A methionine in a loop of the target, a DUF2188 domain-containing protein, lies where both chains of an antibody Fv meet its surface. Small and aliphatic residues precede it, and two tryptophans and several charged side chains lie nearby.

The target sequence is MSIFATITDLSSGEVIERLGPFESATEGRTACAKAAGAVLMWQRAGYSWEAKEGGRVYQVPRDTVLEPEQE

The starting Fv is VH: QVQLQQSGAEVKKPGESLKISCKGSGYNFTRYFIGWVRQMPGKGLEWMGIIYPRSGKTRYSPSFQGQVTISADKSISTAYMQWSSLKASDTAMYYCARQSEYGLPSPGDDDDDGGIIWGQGTMVTVSS VL: DIQMTQSPSTLSASVGDRVTITCRASQSIDIDLAWYQQKPGKAPKLLIYQSSLLQSGVPSRFSGSESGTEFTLTISSLQPDDFATYYCQQLYDFPFTFGQGTKLEIK

This is the structural model for those sequences.
């Protein structure tokens, strides 16, 4: 499975960069932190991890079982 | 030489306040979390909470939420844990640890790959 | 909260033995697991991060692996310096919980 991270400008909402492909959310989050030059305090946001830092929004799809049967 | 230097051992009575410190050196203090871990005598490690010194944002384990306050003064590269009213059950070793989130390499630093460095611990003894 | 169930609680072994210590996560944690060694009166020491990556300066007899939600620390040939308590910690989501520990004792 290929995962891509998205870096978005917080104020404009424009996508600044996409990182990937990654094989896991851990790789994606690691690449985002490297791009930020600092640790990111991630939180769950639906099917994604999300962190806000330095006027940017970092998003990485979560490693979850897609579409579990009703619940 | 990345180091976390913790303040000295404390002997306190129940009801007293306490603030212990964790000073980071040899790295950019604002680029990493500082986590706090409790170890009661003869027991395992318990994660208490974490602070991001750059923003001052914190997260606490539910078991410790409202029991302690974690803070930092990034101008002196120091994190703190503070109790307003100690209990005998607070007797424990308290560690701080620099944490790389999710395996983050040390940016611009040639030292550790895992990014996790432990302080030497602060023994806190609370007895009447 | 993600629970980390570590086994065994105590393990007796001899110098030269191959030993394994296991942590099971209560849900998926990807590969976000660290292993620590702690000797009495000392701070924990990082051995393995991201489930299988060896920390700089740690002997190559230590290795880590994972399968689903089960994580294993292996010491291929025990040395006298390896008798200690071992902990896993998940670093996937807050709170970053530890396993309860495994005390590795000389037989």
């Amino acid at each position: 499975m290929s995962i891509f991270a998205t870096i978005t400008d917080l104020s404009s909402g424009e996508v600044i960069e996409r990182l990937g492909p990654f094989e896991s959310a851990t790789e994606g989050r690691t690449a985002c932190a490297k791009a930020a030059g600092a640790v990111l305090m991630w939180q769950r946001a639906g099917y994604s991890w999300e962190a806000k830092e330095g006027g940017r929004v970092y998003q990485v799809p979560r490693d979850t079982v897609l579409e579990p049967e009703q619940e | 030489q990345v180091q976390l230097q913790q303040s000295g051992a404390e002997v306190k009575k129940p009801g007293e306040s306490l603030k212990i410190s964790c000073k980071g050196s040899g790295y950019n203090f604002t680029r990493y979390f500082i986590g706090w871990v409790r170890q009661m005598p003869g027991k395992g490690l318990e994660w208490m909470g974490i602070i991001y010194p750059r923003s001052g944002k914190t997260r606490y384990s539910p078991s410790f939420q409202g029991q302690v306050t974690i803070s930092a003064d990034k101008s002196i590269s120091t994190a703190y844990m503070q109790w307003s009213s100690l209990k005998a059950s607070d007797t424990a070793m308290y560690y701080c640890a620099r944490q790389s989130e999710y395996g983050l390499p040390s940016p611009g630093d040639d030292d550790d790959d895992g990014g996790i460095i432990w302080g030497q611990g602060t023994m806190v003894t609370v007895s009447s | 909260d993600i629970q980390m169930t570590q086994s065994p609680s105590t393990l007796s072994a001899s110098v030269g033995d191959r030993v394994t210590i296991t942590c099971r996560a209560s849900q998926s944690i990807d590969i976000d697991l660290a292993w620590y060694q702690q000797k009495p009166g000392k701070a924990p020491k990082l051995l393995i991060y991201q489930s299988s990556l060896l920390q700089s300066g740690v002997p190559s007899r230590f290795s880590g692996s994972e399968s689903g939600t089960e994580f294993t620390l292996t010491i291929s040939s025990l040395q006298p310096d390896d008798f200690a308590t071992y902990y896993c910690q998940q670093l996937y989501d807050f709170p970053f919980t530890f396993g309860q520990g495994t005390k590795l004792e000389i037989k």

All structures and binding changes described here are computed predictions, not laboratory measurements. Binder residues are marked HC (heavy chain) or LC (light chain) and numbered sequentially along each chain; unmarked residues belong to the target.

At the start, the heavy chain covers the loop from Gly37 to Trp42 and reaches Glu53. The light chain meets Thr26 and Arg29 on a helix, Arg44 and Trp49 on strands, and the methionine, Met41.

The first mutant, HC K57E, reverses the charge of a CDR-H2 lysine that rests against Met41. The prediction makes it a winner for binding, and it is carried forward. The glutamate still touches Met41 and HC Ile50 joins it, while HC Tyr52 loses a hydrogen bond to the Val39 backbone. No new salt bridge appears, so the contacts do not clearly explain the gain.

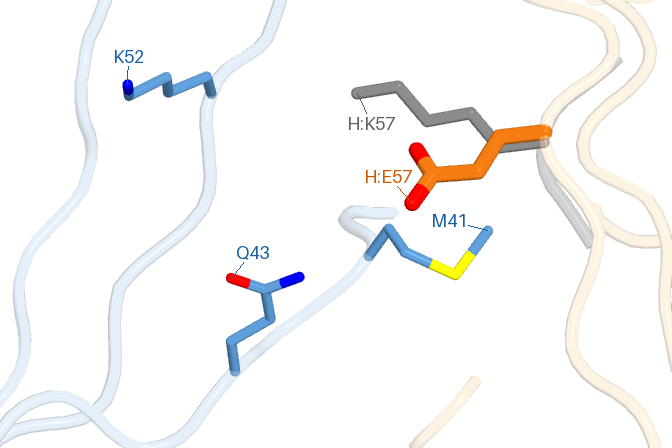
HC K57E beside Met41, Gln43 and Lys52, with the old side chain gray, the new one orange and target residues blue. The close-ups each come from a single predicted structure, whose polar contacts are dashed; the text follows the consensus of the predictions, so the two can differ.

LC D93L replaces a CDR-L3 aspartate that forms a salt bridge with Arg44 and lies against Trp49. Checked in silico, it looks like a large downgrade. Leucine touches both residues but cannot pair with the arginine's charge, and the backbone hydrogen bond from LC Tyr92 to Arg29 also disappears. Nonpolar contact seems a poor substitute for this ion pair.

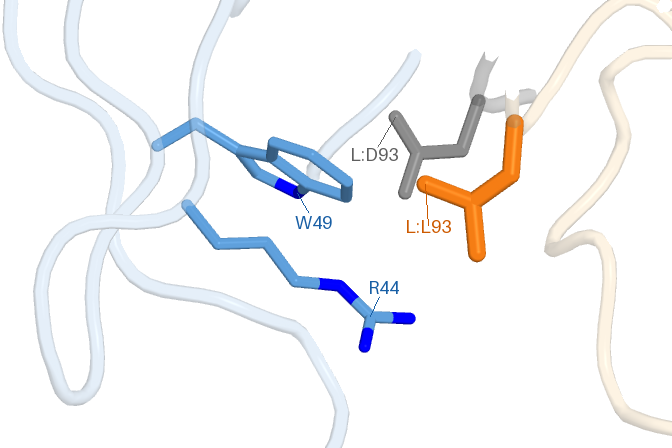
LC D93L with target Arg44 and Trp49.

The next mutant combines HC F33L/Y102L with LC D32E. In the best design so far, HC Phe33 of CDR-H1 contacts Val39 and Met41, HC Tyr102 of CDR-H3 has no stable partner, and LC Asp32 of CDR-L1 hydrogen-bonds to Thr26 and pairs with Arg29. In the modelled complex this variant binds more favorably, and all three edits are kept. HC Leu33 retains both hydrophobic contacts, HC Leu102 reaches Arg29, and LC Glu32 holds Thr26 but drops the salt bridge. Elsewhere, HC Tyr52 regains its hydrogen bond and HC Arg31 releases the target loop. No single edit can be credited.

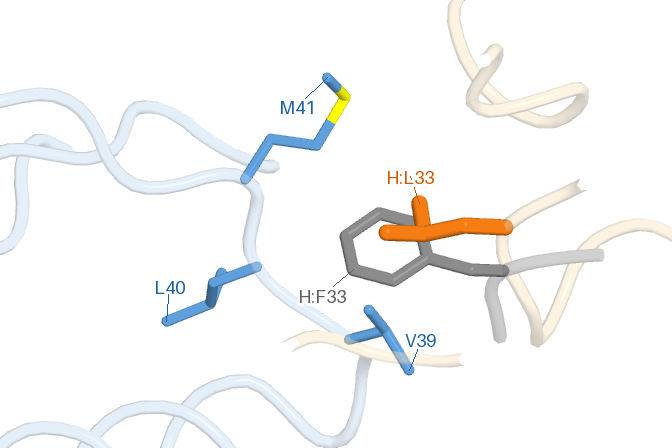
HC F33L with target Val39, Leu40 and Met41.

HC E57D/P107I with LC E32A alters the glutamate on Met41, a CDR-H3 proline spanning Ala33, Lys34 and Gly37 to Val39, and the glutamate bonded to Thr26. The predicted result is reduced binding. HC Asp57 still reaches Met41, but HC Ile107 misses the two helix residues and LC Ala32 lets go of Thr26. These losses along the helix may outweigh the loop contacts that HC Arg31 recovers.

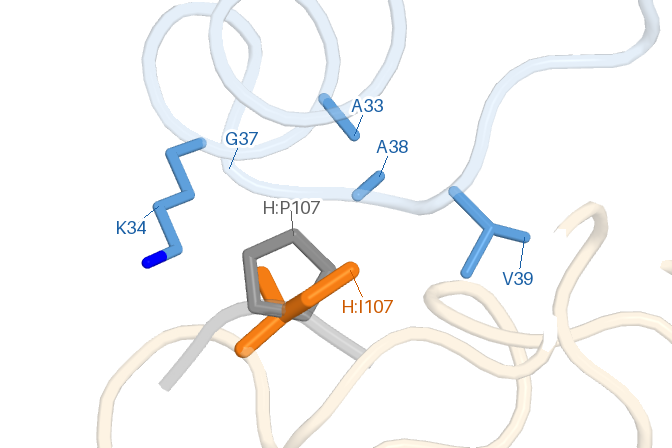
HC P107I with target Ala33, Lys34, Gly37, Ala38 and Val39.

HC S100Y puts an aromatic ring in place of a small CDR-H3 serine that touches Val39. It counts as a loser for predicted binding. The tyrosine finds no lasting contact, and HC Pro107 parts from Lys34 and Gly37. Probably the ring is too bulky here and disturbs the way CDR-H3 sits.

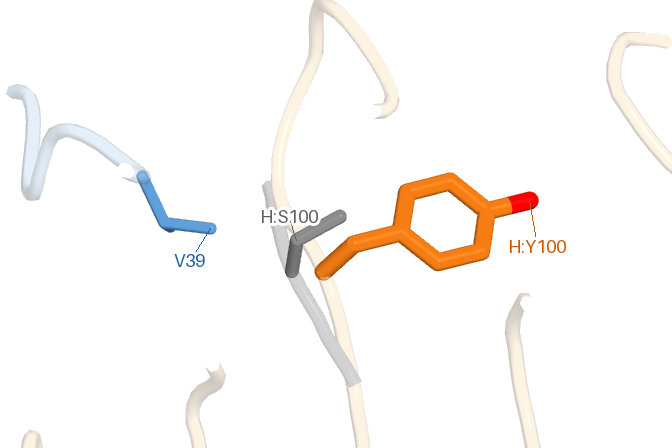
HC S100Y with target Val39.

HC P107S/I116T comes with LC E32A/Y92F. HC Pro107 and LC Glu32 hold the contacts just described, HC Ile116 has none, and LC Tyr92 leans on Trp49 while its backbone bonds to Arg29. By computation, the combination is a downgrade. LC Phe92 preserves both interactions, neither of which needs the hydroxyl, but the other three new residues make no persistent contact. Losing the contacts at HC 107 and LC 32 is a plausible cause, despite new ones from HC Arg59 and HC Leu102.

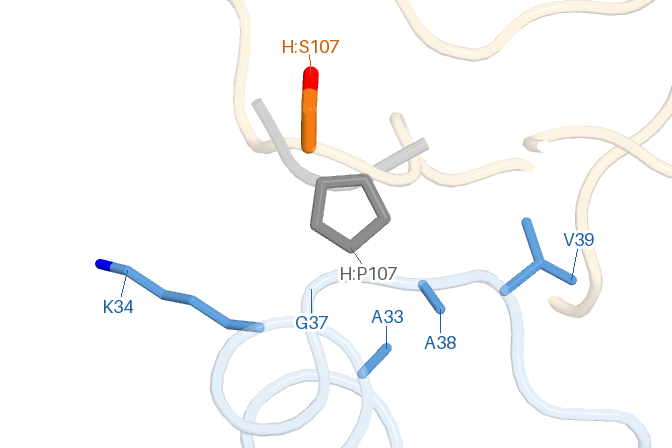
HC P107S with target Ala33, Lys34 and Gly37 to Val39.

HC L102V/S106V/P107R with LC Y92F revisits that proline and tyrosine, and also changes HC Leu102, which lies on Arg29, and HC Ser106, which grazes Val39. The variant is modelled to bind less favorably than the best design so far. HC Val102 adds Thr30, HC Val106 meets Gly37 and Ala38, and LC Phe92 behaves as before, but HC Arg107 has no stable partner. With gains and losses mixed, the contacts do not identify the cause.

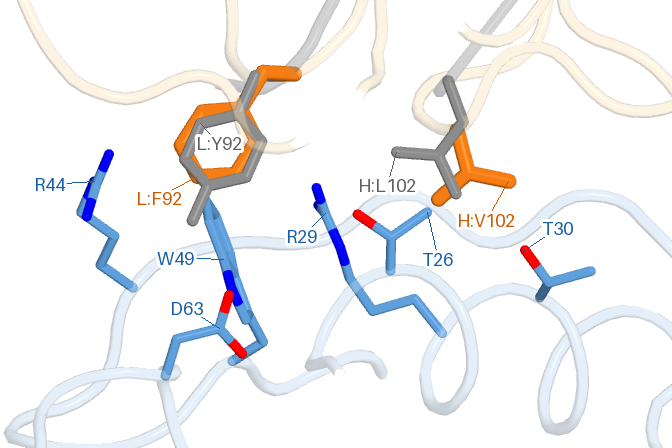
LC Y92F and HC L102V with target Thr26, Arg29, Thr30 and Trp49.

In HC Y52K/S100G/L102Y/P107R, the first edit removes a CDR-H2 tyrosine that covers Val39 and Met41 and bonds to the Val39 backbone. The others replace the serine on Val39, the leucine on Arg29 and the proline spanning helix and loop. The prediction is enhanced binding, and this becomes the best design so far.

The pose shifts. HC Lys52 touches Met41, hydrogen-bonds to the backbone of target Lys52 and forms a salt bridge with Glu53, roles that suit a long aliphatic chain with a charged tip. HC Gly100 and HC Tyr102 only brush the target and HC Arg107 makes no lasting contact, while HC Arg31 and HC Tyr32 settle onto the loop. The lysine is an attractive explanation, but it is not tested alone. The proline's contacts are evidently dispensable in this setting.

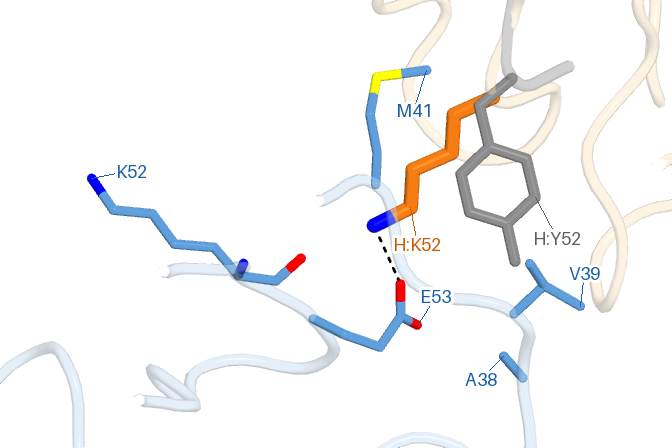
HC Y52K with target Ala38, Val39, Met41, Lys52 and Glu53.

HC L33I/R54Y/R59Y with LC Y92E changes four contacting residues. HC Leu33 lies on Val39 and Met41, HC Arg54 pairs with Glu53, and LC Tyr92 meets Trp49 and Arg29. HC Arg59 touches Met41 and bonds to Gln43 and the Trp42 backbone. The mutant is predicted to lose by a wide margin. It has no reliable pose, so new contacts cannot be read. Removing two arginines' polar bonds while putting a charge against Trp49 may be too much, although the blame cannot be divided.

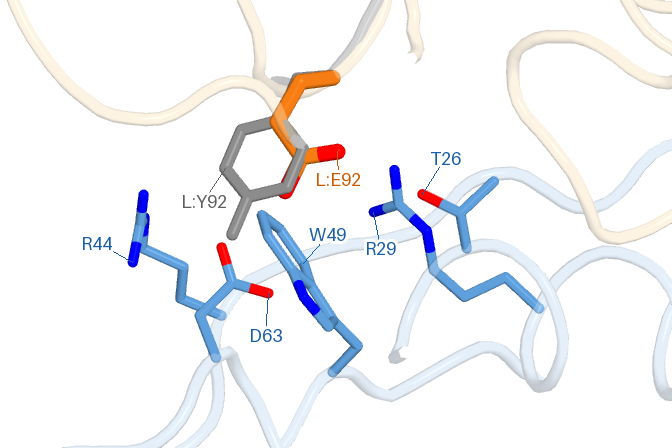
LC Y92E, overlaid on the earlier pose, with target Arg29, Arg44, Trp49 and Asp63.

HC Y32G/L33I/I50V/L104V trims or reshapes side chains facing the target loop. HC Tyr32 contacts Val39, HC Leu33 contacts Val39 and Met41, HC Ile50 skims Met41, and HC Leu104 covers Gly37 to Val39. In silico, this is a downgrade. HC Ile33 and HC Val50 keep their predecessors' contacts, but HC Gly32 scarcely reaches Val39 and HC Val104 touches only Ala33 and Ala38. Thinner packing around Val39 is a likely cost.

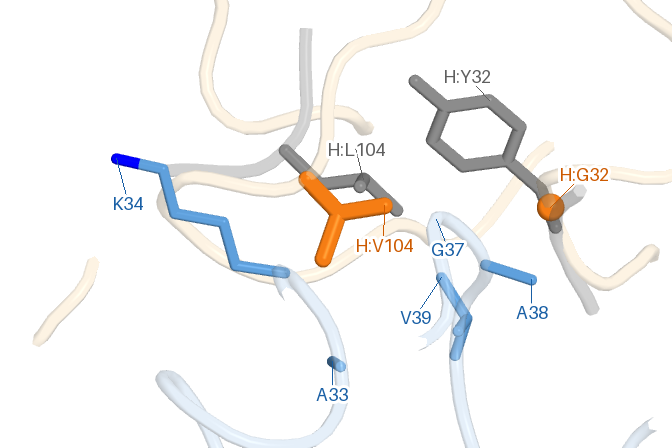
HC L104V and HC Y32G with target Ala33, Lys34 and Gly37 to Val39.

HC R31S shortens a CDR-H1 arginine that rests on Ala38 and shares a backbone hydrogen bond with Val39. In the computed complex, it binds less favorably than the best design so far. Serine retains only a glancing contact with Val39. A backbone bond can depend on its side chain, and the arginine's packing may hold this one in register.

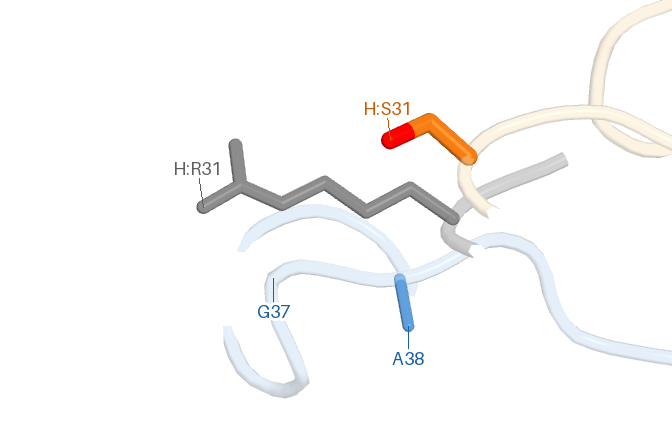
HC R31S with target Gly37 and Ala38.

HC G56S adds a side chain at a CDR-H2 position with no regular target contact. The predicted effect on binding is negligible, and the edit is not kept. The serine likewise engages nothing, which probably explains the indifference.

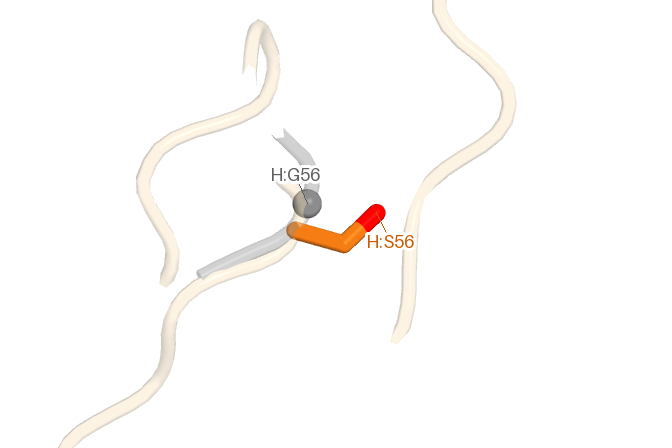
HC G56S, with no target residue near enough to show.

HC S106P constrains the CDR-H3 backbone at a serine that now has no firm contact with the target. It rates as neutral for predicted binding, and the serine stays. Proline makes no contact either, and the loop appears to tolerate its rigidity without profiting from it.

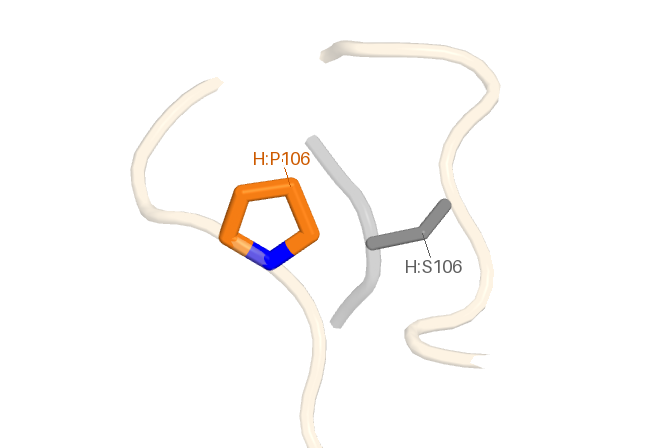
HC S106P, with the old binder overlaid on the new pose and no target residue in range.

HC R31I/Y32L/E101D with LC D93R replaces the two CDR-H1 residues on Ala38 and Val39, a CDR-H3 glutamate that bonds to Thr30 and touches Ala33, and the aspartate paired with Arg44. The computation shows a severe downgrade. No dependable pose emerges. Placing arginine opposite Arg44 should turn attraction into repulsion, consistent with the poor result for LC D93L, but the other edits may contribute.

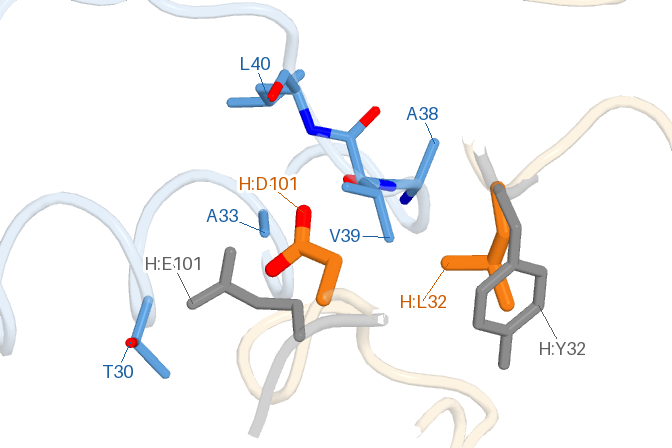
HC E101D and HC Y32L, overlaid on the earlier pose, with target Thr30, Ala33, Ala38, Val39 and Leu40.

HC G56S/E101G/L104Y changes the noncontacting glycine, the glutamate on Thr30 and Ala33, and the leucine over Gly37 to Val39. The modelled variant binds less favorably than the best design so far. HC Tyr104 keeps the leucine's contacts, adds Ala33 and bonds to the Gly37 backbone, while HC Tyr102 gains Arg29 and Trp42. HC Gly101, however, loses hold of the helix. Since HC G56S alone is neutral, the missing glutamate is a reasonable suspect, though a cost from the larger HC Tyr104 cannot be excluded.

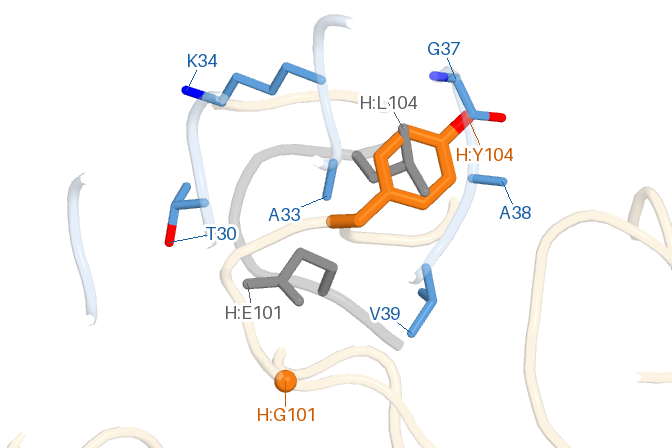
HC L104Y and HC E101G with target Thr30, Ala33, Lys34 and Gly37 to Val39.

The best design overall carries HC F33L/Y52K/K57E/S100G/P107R and LC D32E, with HC 102 restored to its original tyrosine. It is predicted to bind far better than the starting Fv, through a confidently modelled interface.

Its sequence is VH: QVQLQQSGAEVKKPGESLKISCKGSGYNFTRYLIGWVRQMPGKGLEWMGIIKPRSGETRYSPSFQGQVTISADKSISTAYMQWSSLKASDTAMYYCARQGEYGLPSRGDDDDDGGIIWGQGTMVTVSS VL: DIQMTQSPSTLSASVGDRVTITCRASQSIDIELAWYQQKPGKAPKLLIYQSSLLQSGVPSRFSGSESGTEFTLTISSLQPDDFATYYCQQLYDFPFTFGQGTKLEIK

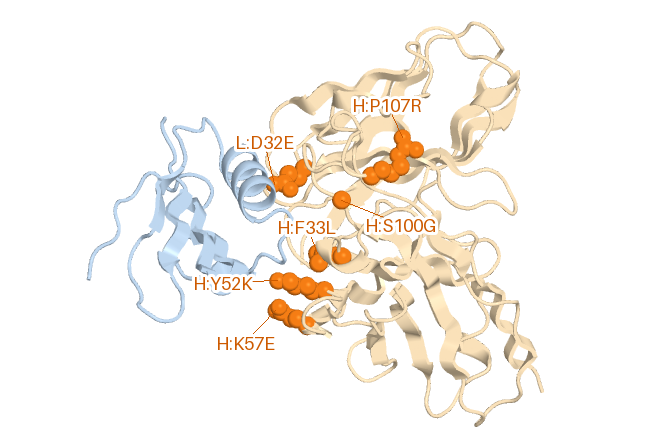
The final complex, with the target pale blue, the binder pale orange and side chains that differ from the start as orange spheres.

The predictions favor a binder that covers the target's hydrophobic loop and matches the charges on either side. Around Ala38 and Val39, this means substantial side chains such as HC Arg31, HC Tyr32, HC Leu33 and HC Leu104. Met41 is surrounded by HC Leu33, LC Phe94 and the long side chains of HC Lys52, HC Glu57 and HC Arg59. Basic residues at HC 52 and 54 meet Glu53, and an acid at LC 93 meets Arg44, the pairing best supported by a single edit. Along the helix, LC Glu32 bonds to Thr26 and, in the final pose, pairs with Arg29, while HC Glu101 bonds to Thr30. An aromatic ring at LC 92 rests on Trp49.

The predictions disfavor a nonpolar or positive residue at LC 93, a bulky ring at HC 100 and a short side chain at HC 31. Combined edits also argue against thinning the cover on Val39 or stripping away the acids that face the helix and the CDR-H2 arginines. Extra packing elsewhere should not be expected to repay the loss of these polar partners.